# Changing a minibinder against KdsC, one residue at a time

The target was 3-deoxy-D-manno-octulosonate 8-phosphate phosphatase KdsC from Ignavibacteriota.

Target sequence: MEKLKSLDIKLVITDVDGVLTDGGLYYTNDGLIMKKFNVKDGMGARIIKNFGIKTAIISTDTSEVIRVRGEKMNIDYLFLGIWDKENKMKEICELENILPENVAFIGDDVNDIGIINEVGFSACPVDAVGEIKNRVDLVLQNKGGEGVFRELIDLILSAKK

Starting binder sequence: MDLKKVVRELRAEGKSPEQIFVELAERIAEERGTEVIVLFSPDPKVSMAKPVVIMGKVLGLSKKEIKEIAEVEPGVDKDEFEEALKELEENQ

All structures and binding outcomes described here were computed, and none was measured.

1. The first step changed Leu39 to Asp in the binder's first strand, and association with the target was predicted to be favored over that of the starting design. Leu39 had made a backbone hydrogen bond with target Ile33 and rested against target Glu64 and Val65. Asp kept the bond but gave up both packing contacts, and binder Ser41 lost its backbone hydrogen bond with target Gly31. These losses did not explain the gain, although a short, polar side chain may be easier to accommodate here. Asp39 was carried forward.

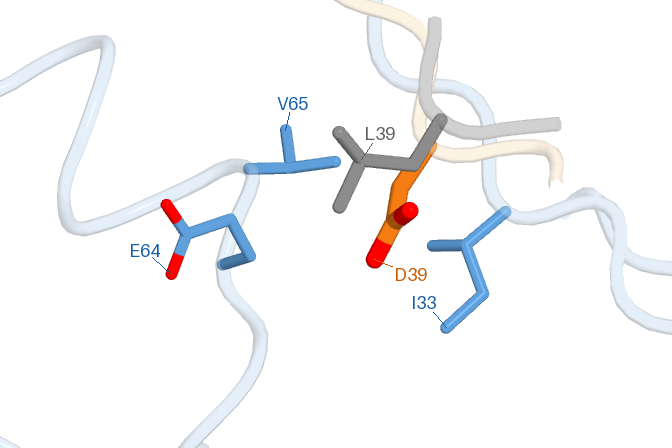
Binder Leu39 to Asp beside target Ile33, Glu64 and Val65, with the old side chain in gray, the new one in orange and target residues in blue. The close-ups each come from a single predicted structure, whose polar contacts are dashed; the text follows the consensus of the predictions, so the two can differ.

2. With Phe21 changed to Trp in the binder's second helix, the predicted grip on the target loosened sharply relative to the best design so far. Phe21 had lain against target Leu32 and Met34, two hydrophobic side chains on a strand. The variant could not be placed reliably on the target, so its contacts were unknown. The larger double ring of Trp may not have fitted the space that Phe filled, and Phe21 stayed.

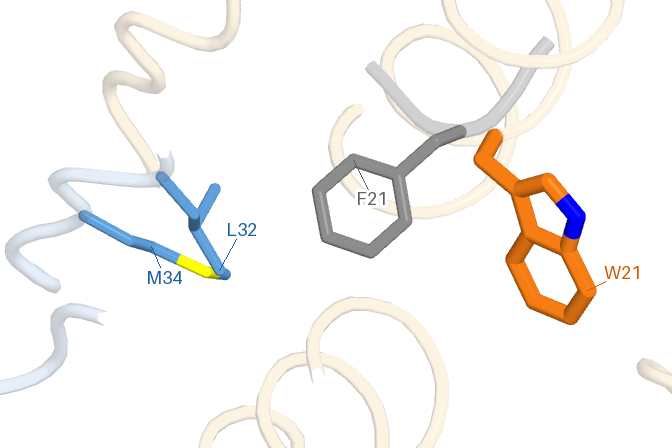
Binder Phe21 to Trp, with target Leu32 and Met34.

3. This step changed Asp39 to Phe on the binder's strand, and the variant was predicted to bind more weakly than the best design so far. Asp39 had contributed only its backbone hydrogen bond with target Ile33, and the Phe variant gave no dependable bound structure. Since both Leu and Phe fared worse than Asp, this position seemed to gain nothing from hydrophobic bulk. Asp39 was retained.

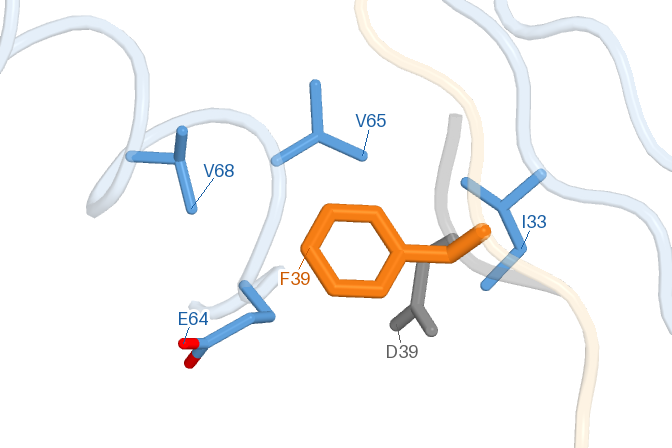
Binder Asp39 to Phe, with target Ile33, Glu64, Val65 and Val68.

4. After Ile54 was changed to Phe in the binder's third helix, the modelled complex bound far less tightly than the best design so far. Ile54 had fitted against target Tyr26 and Leu32, and with Phe the binder's placement became uncertain. Both residues are hydrophobic, so the likelier problem was shape: a long, flat ring cannot always replace a compact, branched side chain. Ile54 stayed.

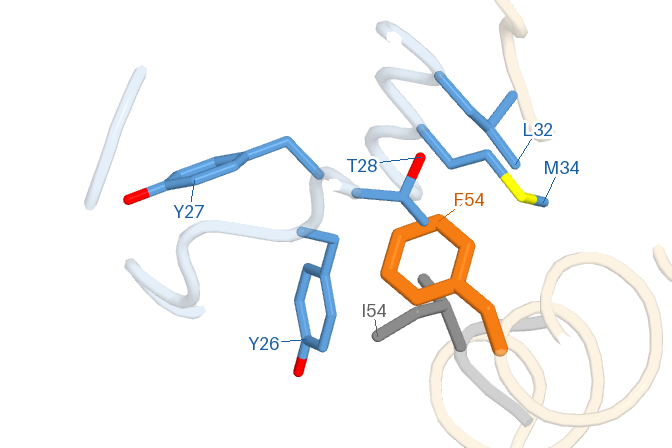
Binder Ile54 to Phe, with target Tyr26, Tyr27, Thr28, Leu32 and Met34.

5. For the binder carrying Val36 to Trp, predicted association was strongly disfavored relative to the best design so far. Val36, on the binder's strand, had touched target Met34, but no trustworthy arrangement emerged for the variant. Side chains along paired strands have close neighbors, and one as large as Trp plausibly crowded them. The change was dropped.

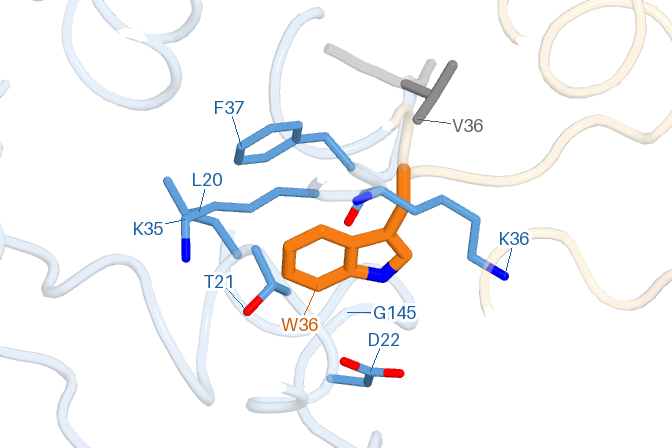
Binder Val36 to Trp, with the variant laid onto the earlier design's pose, beside target Leu20, Thr21, Asp22, Lys35, Lys36, Phe37 and Gly145.

6. Changing Pro51 to Thr in the binder's third helix greatly loosened the predicted grip compared with the best design so far. Pro51 had sat against target Thr28 and Leu32, whereas the variant's position on the target was unresolved. Proline offers a small nonpolar ring and restricts the backbone. The more polar, less constrained Thr may have given up either advantage, and Pro51 was kept.

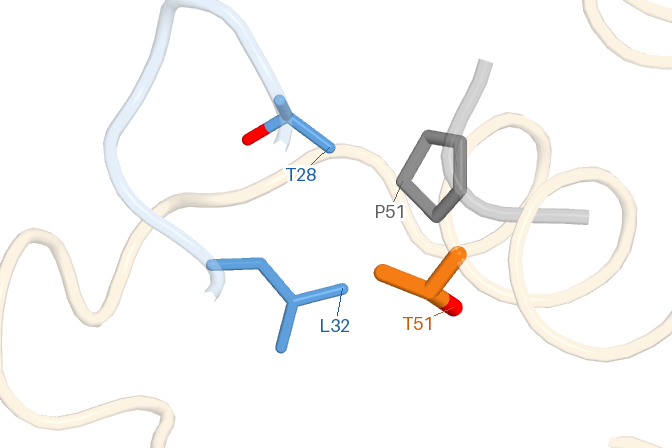
Binder Pro51 to Thr, with target Thr28 and Leu32.

7. The next step changed Thr34 to Tyr at the start of the binder's strand, and the variant was predicted to bind more strongly than the best design so far. Thr34 had packed only against target Lys36. Tyr kept that contact, extended to target Phe37, Asn38 and Glu146, and formed a hydrogen bond with Glu146. Next door, binder Gly33 gained a backbone hydrogen bond with target Val39. A broad ring tipped with a hydroxyl appeared to suit this partly polar surface, and Tyr34 joined Asp39 in the design.

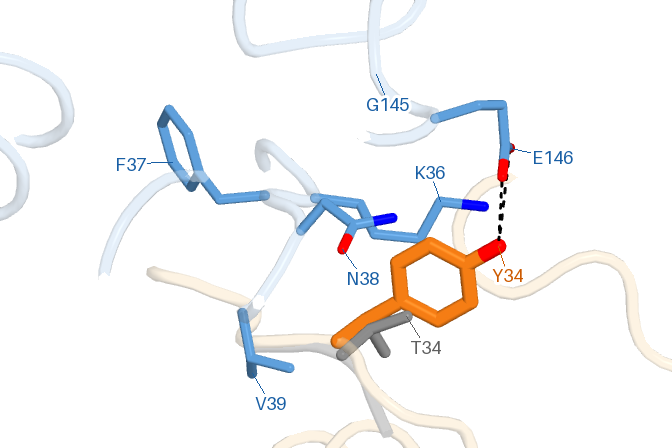
Binder Thr34 to Tyr, with target Lys36, Phe37, Asn38, Val39, Gly145 and Glu146.

8. With Ile37 changed to Leu on the binder's strand, the computed complex bound less tightly than the best design so far. Both residues made a backbone hydrogen bond with target Lys35 and nestled against target Phe37, Val65, Val68 and Arg69, so the contacts did not account for the difference. Ile branches closer to the backbone and generally favors strands more than Leu does, which may have mattered. Ile37 remained.

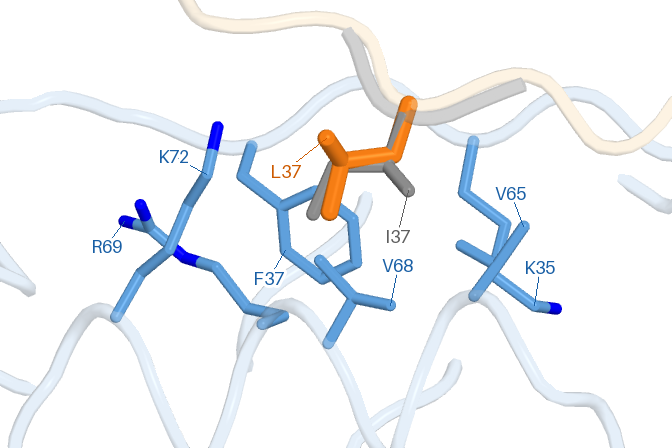
Binder Ile37 to Leu, with target Lys35, Phe37, Val65, Val68, Arg69 and Lys72.

9. For the binder carrying Ser41 to Thr, in the loop after the strand, predicted association was about on par with the best design so far. Either residue only grazed target Asp30 and Gly31. Thr keeps the hydroxyl and adds a methyl group, which apparently found little to engage at this edge of the interface. Ser41 was left in place.

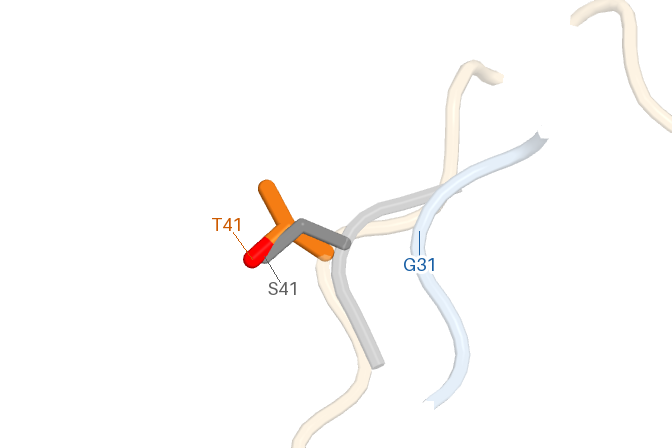
Binder Ser41 to Thr, with target Gly31.

10. When Phe40 was changed to Leu at the end of the binder's strand, the predicted grip loosened relative to the best design so far. Phe40 had covered target Gly31 and Leu32, while Leu reached only Leu32. Glycine has no side chain and leaves its backbone open to a flat ring, so losing that cover was a plausible cause. Phe40 stayed.

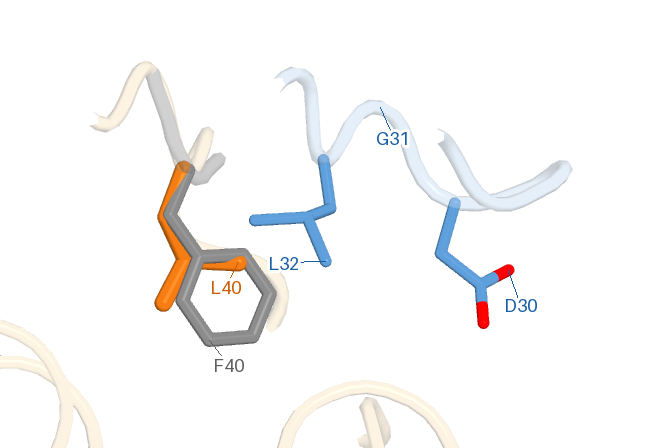
Binder Phe40 to Leu, with target Asp30, Gly31 and Leu32.

11. This step changed Gly33 to Ala in the loop leading into the binder's strand, and the variant was expected to bind more weakly than the best design so far. Gly33 had made a backbone hydrogen bond with target Val39. Ala lost it and merely brushed target Asn38 and Val39. The bond may have depended on a close approach or a backbone bend that is easier without a side chain. Gly33 was retained.

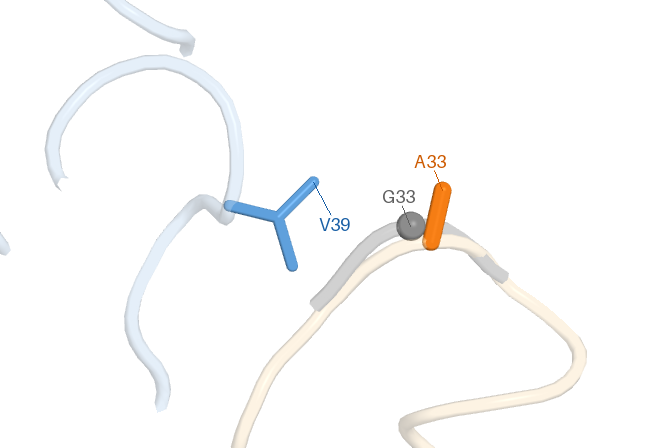
Binder Gly33 to Ala, with target Val39.

12. After binder Tyr34 was changed to Asp, the modelled complex bound less tightly than the best design so far. Asp still touched target Lys36, but the packing with target Phe37, Asn38 and Glu146 disappeared, along with the hydrogen bond to Glu146. Like the original Thr, Asp was probably too short to span this patch, and its negative charge would be a poor partner for Glu146. The change was discarded.

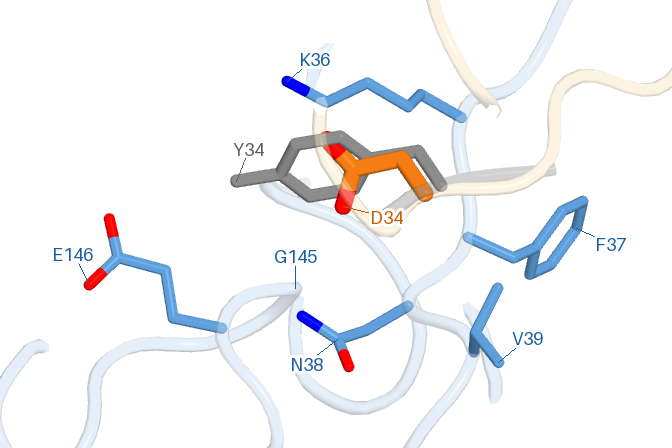
Binder Tyr34 to Asp, with target Lys36, Phe37, Asn38, Val39, Gly145 and Glu146.

13. For the binder carrying Tyr34 to Glu, predicted association was disfavored relative to the best design so far. Glu lay against target Lys36 and formed a salt bridge with it, but lost the ring's contacts with target Phe37, Asn38 and Glu146, including the hydrogen bond. The charge pair apparently could not replace that wider coverage. Tyr34 remained.

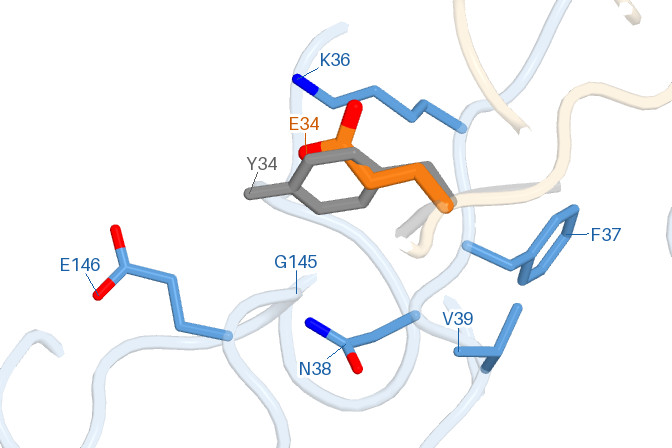
Binder Tyr34 to Glu, with target Lys36, Phe37, Asn38, Val39, Gly145 and Glu146.

14. Changing Leu59 to Ser in the binder's third helix loosened the predicted grip considerably compared with the best design so far. Leu59 had only skimmed target Lys36, and Ser made no lasting contact with the target. The larger losses lay elsewhere: binder Gly33 gave up its hydrogen bond with target Val39, and binder Tyr34 came away from target Phe37 and Glu146. This suggested that Leu59 helped hold the start of the binder's strand in position. It was kept.

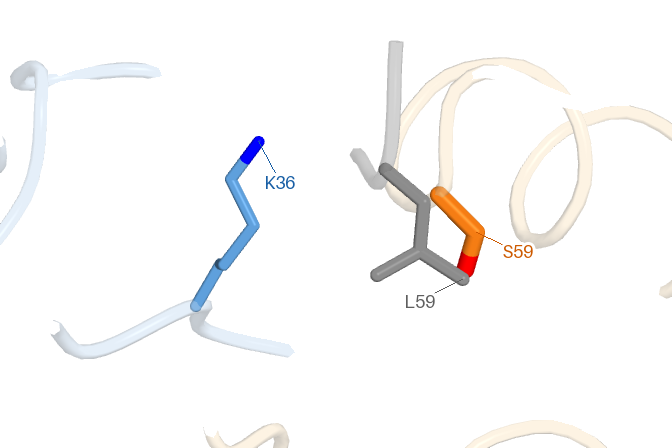
Binder Leu59 to Ser, with target Lys36.

15. With binder Phe40 changed to Tyr, the variant was predicted to bind about as strongly as the best design so far. Both rings rested on target Gly31 and Leu32, and the added hydroxyl found no new partner. Together with the Leu variant, this pointed to the aromatic ring as the useful feature. Phe40 was left unchanged.

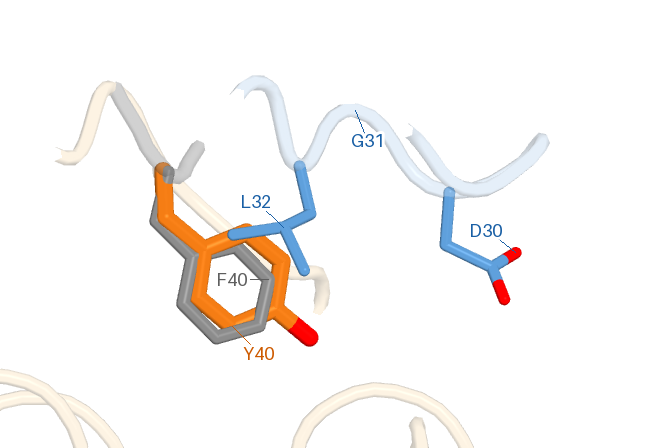
Binder Phe40 to Tyr, with target Asp30, Gly31 and Leu32.

16. After Val58 was changed to Ile in the binder's third helix, the computed complex bound more tightly than the best design so far. Val58 had packed against target Tyr26, Met34 and Lys36, with a hydrogen bond from its backbone to Lys36. Ile preserved all of this and also reached target Lys35. One extra carbon on a similarly branched side chain probably filled spare room without disturbing its neighbors. Ile58 was carried forward.

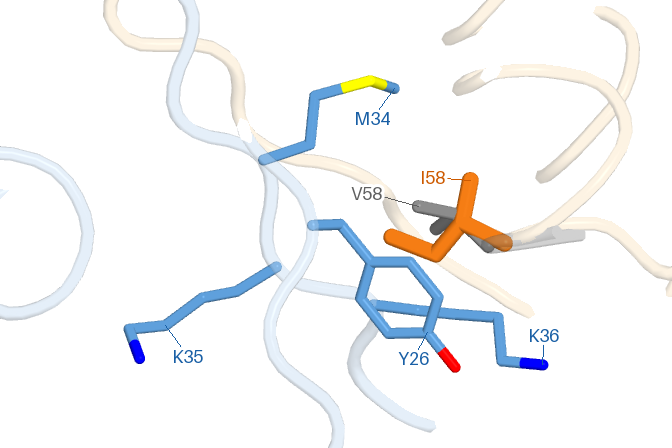
Binder Val58 to Ile, with target Tyr26, Met34, Lys35 and Lys36.

The best design overall combined Leu39 to Asp, Thr34 to Tyr and Val58 to Ile, and was predicted to bind far more strongly than the starting design. Its interface was modelled with confidence and again included the backbone hydrogen bond between binder Ser41 and target Gly31.

Final binder sequence: MDLKKVVRELRAEGKSPEQIFVELAERIAEERGYEVIVDFSPDPKVSMAKPVVIMGKILGLSKKEIKEIAEVEPGVDKDEFEEALKELEENQ

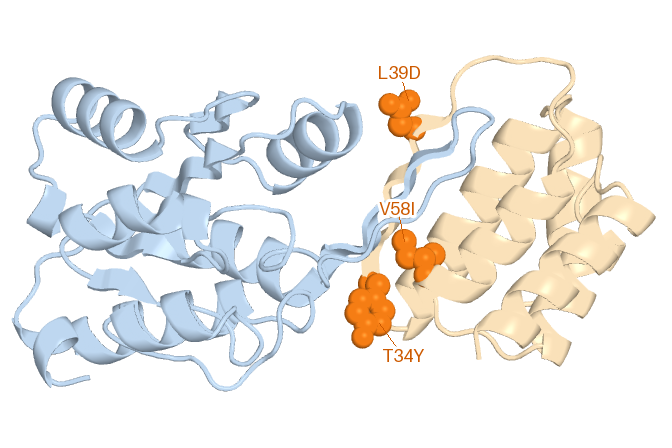
The whole final complex, with the target in pale blue, the binder in pale orange and the side chains that differ from the start as orange spheres.

For this target, the predictions favored a binder strand paired with the target's own. Backbone hydrogen bonds joined binder residues 33, 35, 37, 39 and 41 to target Val39, Phe37, Lys35, Ile33 and Gly31, respectively. Along this stretch of the binder, the preferred residues were Gly at 33, Tyr at 34 to reach target Glu146, a small Val at 36, Ile at 37, Asp at 39 and an aromatic ring at 40, while 41 accepted Ser or Thr. Binder Glu35 formed salt bridges with target Arg69 and Lys72, though it was never varied.

Beside the strand, the predictions favored closely fitted nonpolar side chains over target Tyr26, Leu32 and Met34, supplied by binder Phe21, Pro51, Ile54 and Ile58, with Leu59 in apparent support. They argued against large new rings at binder positions 21, 36, 39 and 54, against Thr at 51 or Ser at 59, and against trading the ring at 34 for an acid or the ring at 40 for Leu. Even Ala at 33 and Leu at 37 weakened predicted binding, so exact shape appeared to matter along with chemical type.